Substitutions in a minibinder against an Amycolatopsis DUF397 protein

The target is a DUF397 domain-containing protein from Amycolatopsis, or possibly one domain of it.

Target sequence: MNWRKSSFSENGANCVEVADEPGPGRLVRDSKNRSGGEIPLTGDEWTEFLKAARERDFAHQPGGVNVELLADGGARMTKGKVVLTFTADEMTAFYAGVDAGEFDKHRECPNSPDGWHDYSGGRCRHCGKPE

Starting binder sequence: NKLEKRFEAFLKKEGFSRRARILALSIIRQALRLVKNGTKFPAKSFLRLAKKFKKKARRAIIRFIRKVAKKARKELKKKKAAASQ

Nothing here rests on binding measurements; every structure and every effect is a prediction.

Mutant 1. In the starting design, the first parent, binder S26 in helix 2 hydrogen-bonds to the backbone of target T92 and rests on target A96. With S26P, would the binder be expected to hold the target more firmly? Result: No, far less firmly. No reliable bound arrangement emerges. Proline removes the hydroxyl and lacks the backbone NH that a helix needs, so it probably distorts this part of the binding surface.

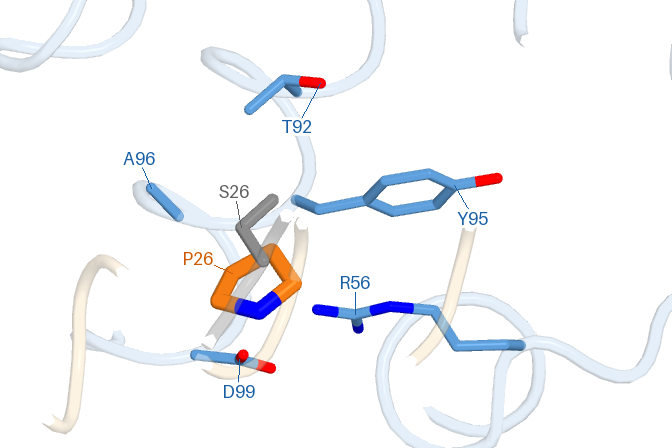
S26P, with the old side chain gray, the new one orange, and target R56, T92, Y95, A96 and D99 blue. The close-ups each come from a single predicted structure, whose polar contacts are dashed; only those that persist from model to model count as bonds in the text.

Mutant 2. In helix 2, binder L23 lies against target F8, and binder I27 grazes target T92. Does L23Q + I27A affect predicted binding? Result: It seems to: binding weakens. Q23 still meets F8, but A27 has no lasting contact, and binder S26 trades T92 for target R56 and D99. Reduced hydrophobic surface may be responsible, though neither substitution is isolated.

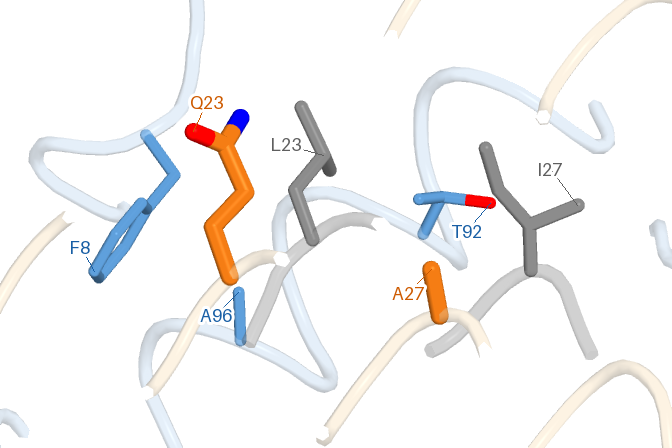
L23Q + I27A beside target F8, T92 and A96.

Mutant 3. Binder S26 contacts target T92 and A96, while L34, further along helix 2, skims target L70, A71 and G73. Is S26R + L34V predicted to be a stronger or weaker binder than the parent? Result: Much weaker. The binder cannot be placed with confidence. Arginine may be too bulky for the space serine occupies, but L34V could also contribute.

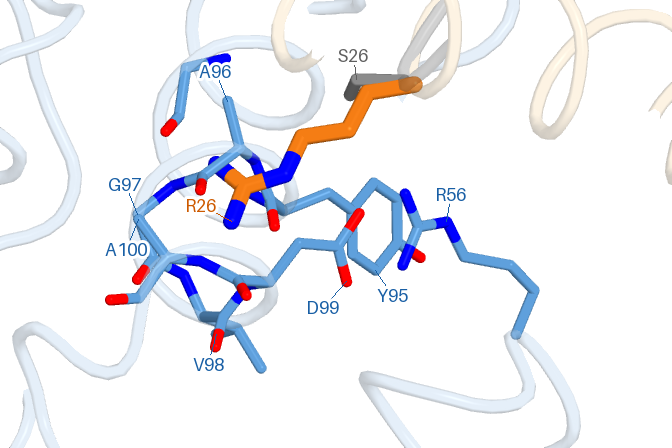
S26R laid onto the parent's pose, near target R56, Y95, A96 and D99.

Mutant 4. Binder R29 in helix 2 forms a salt bridge with target D99 and lies against target R56, another positive residue. Had the parent carried R29Y, would its modelled hold be firmer? Result: No, about as firm as before, and the parent is kept. Y29 leans on D99 as the binder shifts. Losing the salt bridge may be offset by this packing and by relief of the repulsion from R56.

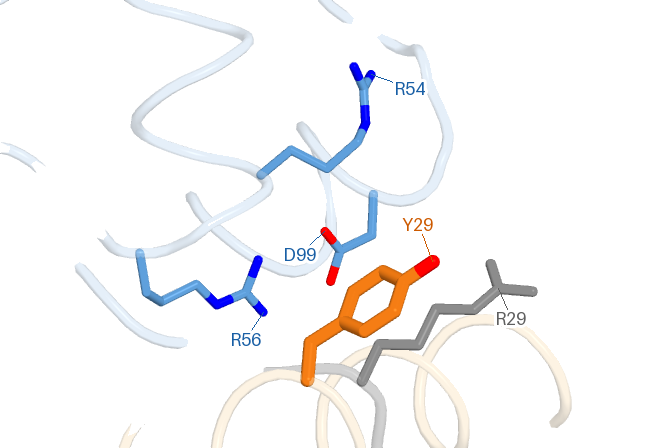
R29Y beside target R54, R56 and D99.

Mutant 5. Binder R19 in helix 2 hydrogen-bonds to target S7 and touches target F8; binder K52 in helix 3 pairs with target D89. Can you tell whether R19E + K52A affects computed binding? Result: It seems to: binding weakens sharply. There is no dependable complex to inspect. Removing positive charges and adding a negative one probably suits this acidic surface poorly, but the substitutions cannot be judged separately.

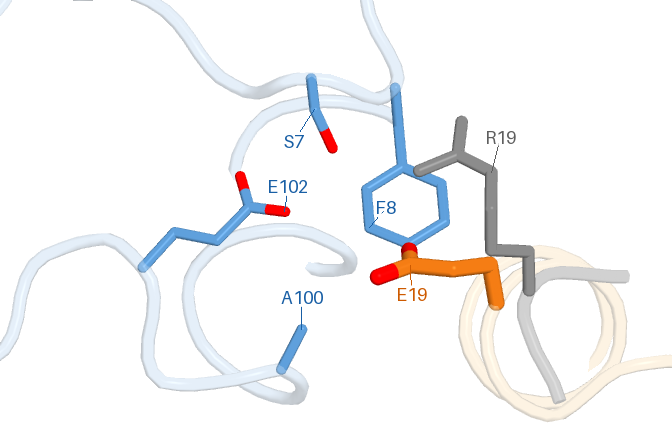
R19E laid onto the parent's pose, near target S7, F8, A100 and E102.

Mutant 6. Binder R19 engages target S7 and F8, and binder S26 engages target T92 and A96. Should R19I + S26N be expected to bind more strongly or more weakly than the parent? Result: Far more weakly. The binder's position becomes uncertain. Isoleucine's side chain cannot hydrogen-bond, and asparagine needs more room than serine; either could matter.

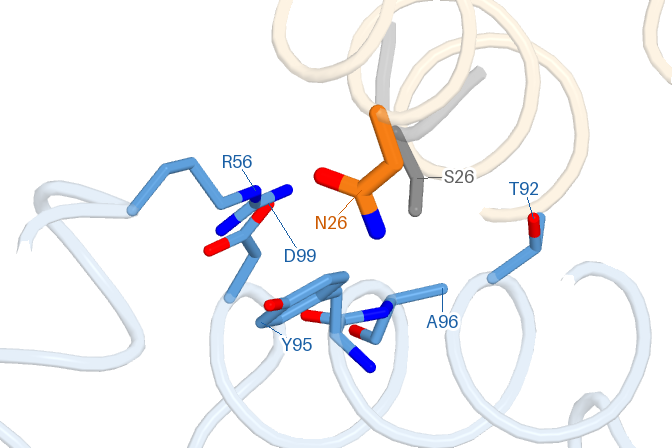
S26N laid onto the parent's pose, near target R56, T92, Y95, A96 and D99.

Mutant 7. Binder R29 contacts target R56 and D99, while binder F46 in helix 3 just reaches target G73. With R29Y + F46E, would the predicted grip be firmer? Result: No, much looser. No convincing complex forms in the model. Since R29Y alone is about neutral, F46E is the likely cause, perhaps because it puts a charge where the binder needs hydrophobic packing.

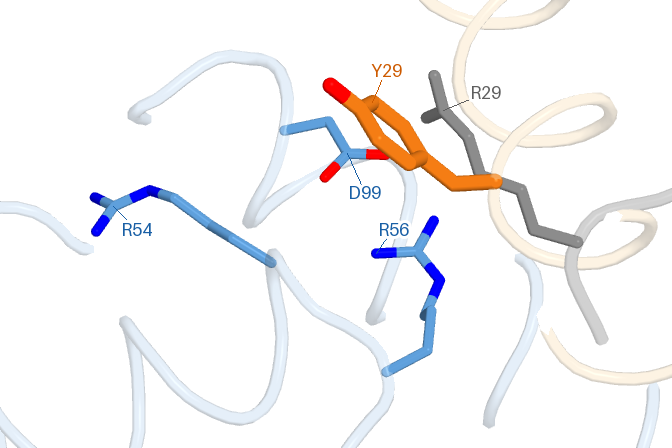
R29Y from the double mutant, with target R54, R56 and D99.

Mutant 8. Binder L34 only brushes target L70, A71 and G73. Does L34K change how the binder is predicted to bind? Result: It seems to: binding weakens greatly. The model offers no trustworthy placement. With so little target contact, leucine may matter mainly for the binder's own packing, which a charged lysine could upset.

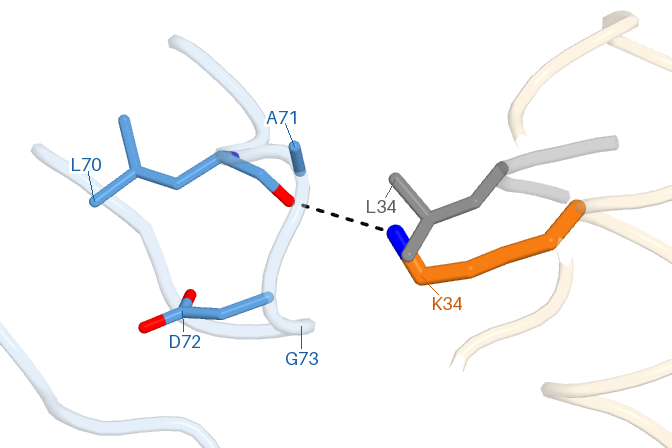
L34K beside target L70, A71, D72 and G73.

Mutant 9. Binder P42, in the loop before helix 3, sits against target A71 and D72. Is P42L modelled as a stronger or weaker binder than the parent? Result: Weaker. L42 keeps no consistent contact, and binder S26 and R33 lose their hydrogen bonds to the target backbone. Proline's rigidity probably helps shape the loop for docking.

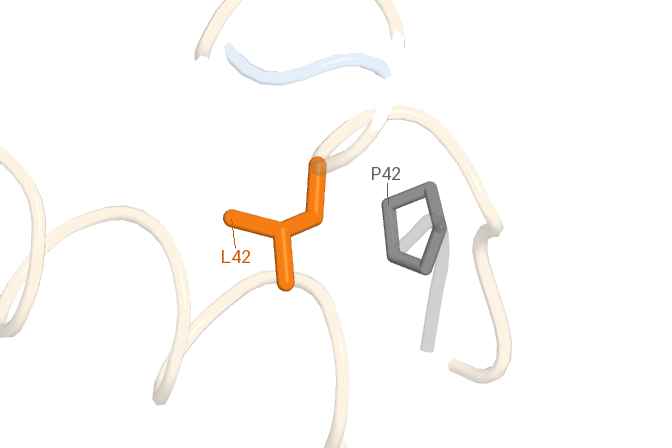
P42L, with no target residue near enough to be drawn.

Mutant 10. Binder R29 bridges to target D99 and rests on target R56. Had the parent carried R29I, would it be expected to hold on more firmly? Result: No, less firmly. I29 touches R56 but not D99. Arginine and the tolerated tyrosine both reach D99, suggesting that this contact matters more than the charge itself.

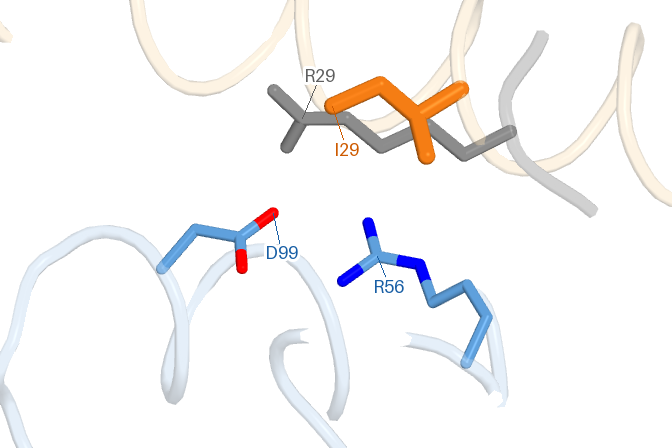
R29I beside target R56 and D99.

Mutant 11. Binder F10 in helix 1 has no regular target contact. Binder R33 in helix 2 hydrogen-bonds to the backbone of target R56 and forms a salt bridge with target D57. Does F10Y + R33S affect predicted binding? Result: It seems to: binding improves, and this mutant becomes the parent. Y10 stays off the interface, while S33 simply rests against R56. The contacts do not explain the gain, and neither substitution can be credited alone.

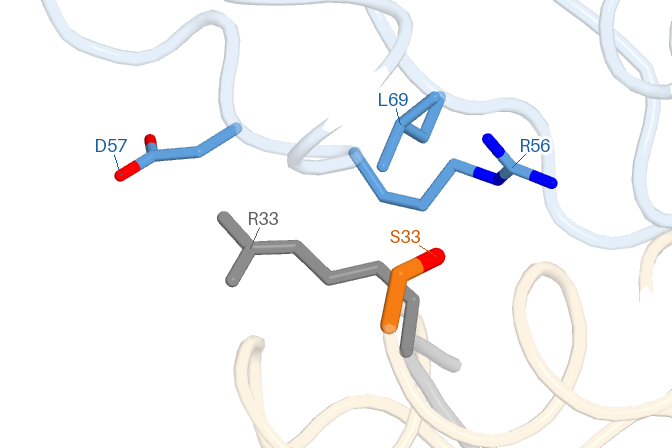
R33S beside target R56, D57 and L69.

Mutant 12. Binder F46 still makes only glancing contact with target G73. Is F46Y predicted to be a stronger or weaker binder than the new parent? Result: Stronger, and it becomes the parent in turn. Y46 settles against target T92 and the binder shifts: its I22 moves from target A96 to D99, its S26 backbone bonds to target R56, and its L23 leaves target F8. Tyrosine keeps the aromatic ring that glutamate lacks, and its added hydroxyl may favor this new seating.

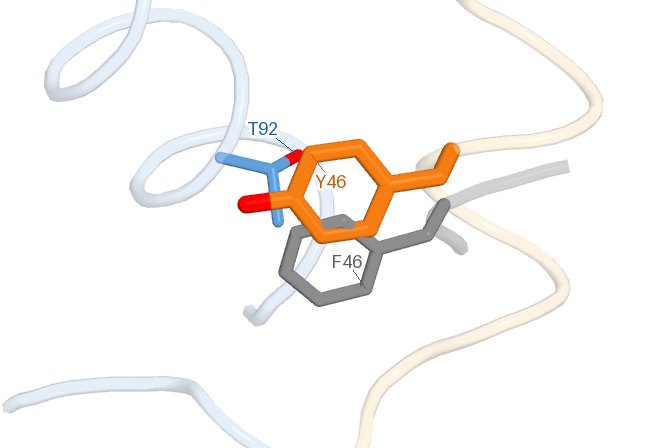
F46Y beside target T92.

Mutant 13. Binder S26 now hydrogen-bonds to target R56 and D99 and touches target A96; binder T39, in the loop, lies on target A71. With S26A + T39M, would the modelled hold be firmer? Result: No, less firm. A26 meets target Y95 and A96 without those hydrogen bonds, and M39 reaches target L69 and L70. Either the missing hydroxyl or the longer loop side chain could be responsible.

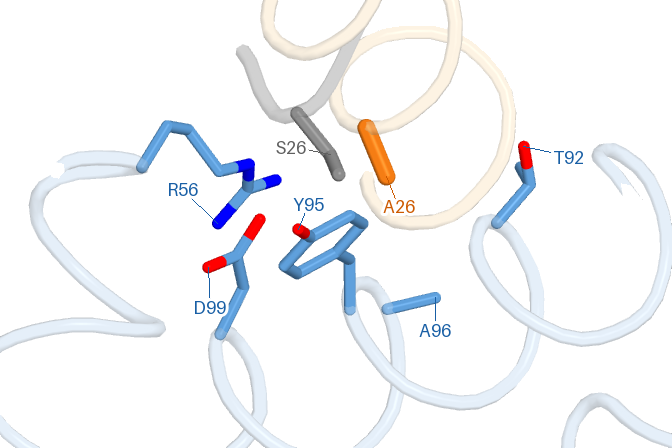
S26A beside target R56, T92, Y95, A96 and D99.

Mutant 14. Binder T39 touches target A71. Binder S45 in helix 3 nestles among target A88, D89 and T92, hydrogen-bonding to D89. Is T39M + S45K computed to be a stronger or weaker binder than the parent? Result: Much weaker. The binder shifts, M39 spreads over target L69, L70 and A71, and K45 retains only A88. Lysine forms no salt bridge with D89 and may be too long here, though its share of the loss is unclear.

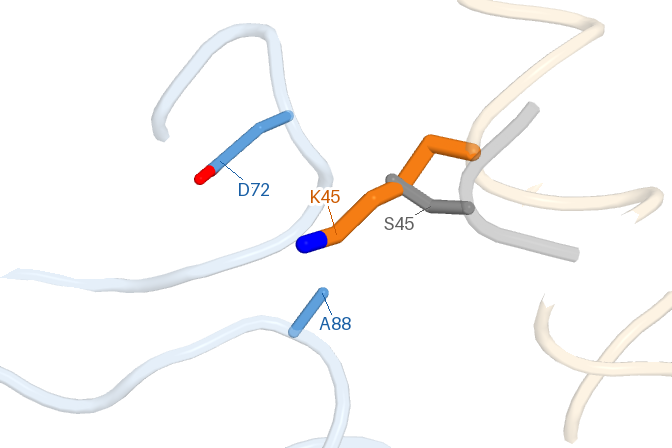
S45K beside target D72 and A88.

Mutant 15. Target A71 is binder T39's only partner. Does T39M on its own affect predicted binding? Result: It seems to: binding weakens greatly. M39 adds target L69 and L70, but binder S26 loses its backbone bond to target R56 and its packing against target D99. Methionine may pull helix 2 from its preferred seat. Mutant 14's large loss therefore need not come from S45K, and mutant 13's smaller one hints that S26A partly compensates.

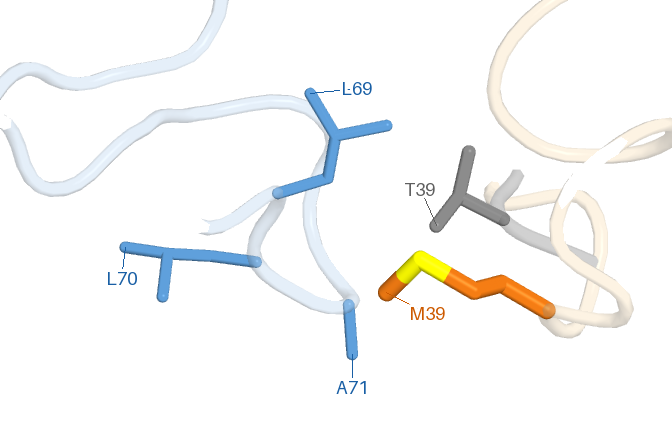
T39M beside target L69, L70 and A71.

Mutant 16. Binder A50 in helix 3 and I62 in helix 4 have no persistent target contacts. Had the parent carried A50P + I62K, would its predicted hold be firmer? Result: No, far less firm. P50 grazes target E10, K62 stays clear of the target, and the binder shifts, with helix 2 losing packing against target D99. A helical proline or a charge in a possibly buried position could disturb the fold.

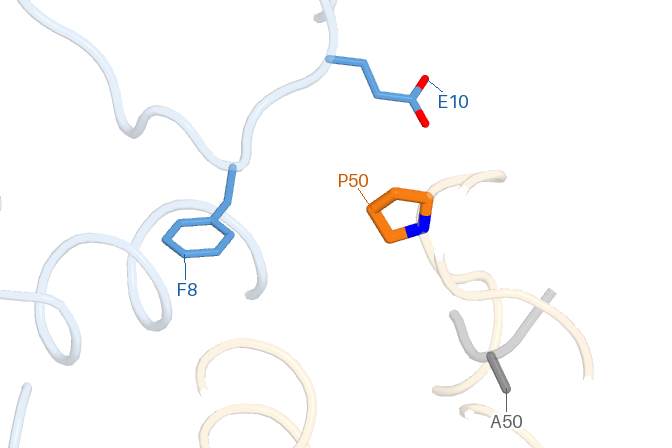
A50P beside target F8 and E10.

Mutant 17. In this parent, binder L34 makes no sustained contact with the target. Can you tell whether L34F affects modelled binding? Result: It seems to: binding weakens. F34 reaches target L69 and G73, but the binder moves and its S26 loses the hydrogen bonds to target R56. Together with L34K, this suggests that both leucine's size and its hydrophobicity suit the position.

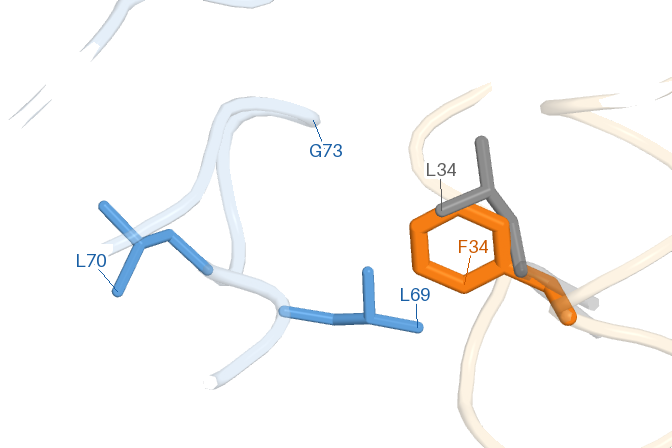
L34F beside target L69, L70 and G73.

Mutant 18. In helix 3, binder L49 fits against target F8, T92 and A93, while binder K52 hydrogen-bonds to the backbone of target S7 and S9 and lies along F8. Is L49P + K52A expected to be a stronger or weaker binder than the parent? Result: Much weaker. The binder shifts, P49 keeps only T92, and A52 loses steady contact. Helix distortion and the loss of lysine's reach are both plausible causes.

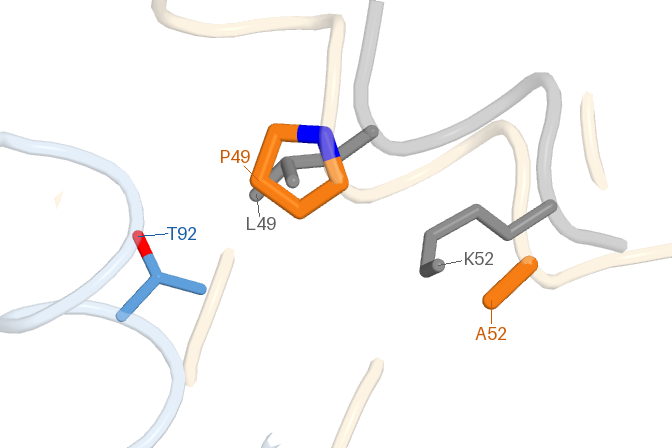
L49P + K52A beside target T92.

The best design overall is mutant 12, which carries F10Y + R33S + F46Y and is predicted to bind far better than the starting design.

Final binder sequence: NKLEKRFEAYLKKEGFSRRARILALSIIRQALSLVKNGTKFPAKSYLRLAKKFKKKARRAIIRFIRKVAKKARKELKKKKAAASQ

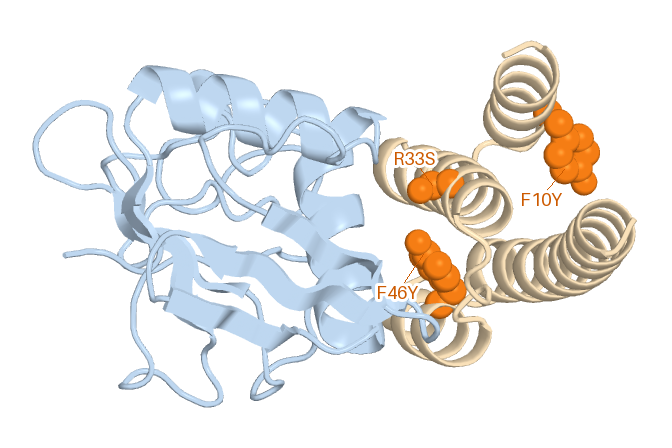
The final complex, with the target pale blue, the binder pale orange, and the side chains from F10Y + R33S + F46Y as orange spheres.

The predictions favor a binder that lays helices 2 and 3 against the target's helical stretch from A88 to A100, with support from target F8, R56 and A71. In binder helix 2, they favor a small serine at 26, bonding to target R56 and D99, and a side chain at 29 that reaches D99, whether arginine or tyrosine. Binder R19 supplies a long, positive side chain for target S7, F8 and E102, while binder I22 and Q30, never varied, meet target A100 and Y95 respectively. Binder S33 and Y10 are supported only as a pair.

In binder helix 3, the favored residue at 46 is tyrosine, against target T92. The best model also uses small, polar S45 and positive R48 against target D89, hydrophobic L49 against target F8, and K52 against the target loop at S7 to S9, although none of these is tested alone. Between the helices' contact patches, the predictions favor keeping binder L34, T39 and P42.

They disfavor proline within the contacting helices, charges in place of hydrophobic residues, and bulkier side chains at binder positions 34 and 39, where extra local contact comes with lost contacts elsewhere and weaker predicted binding.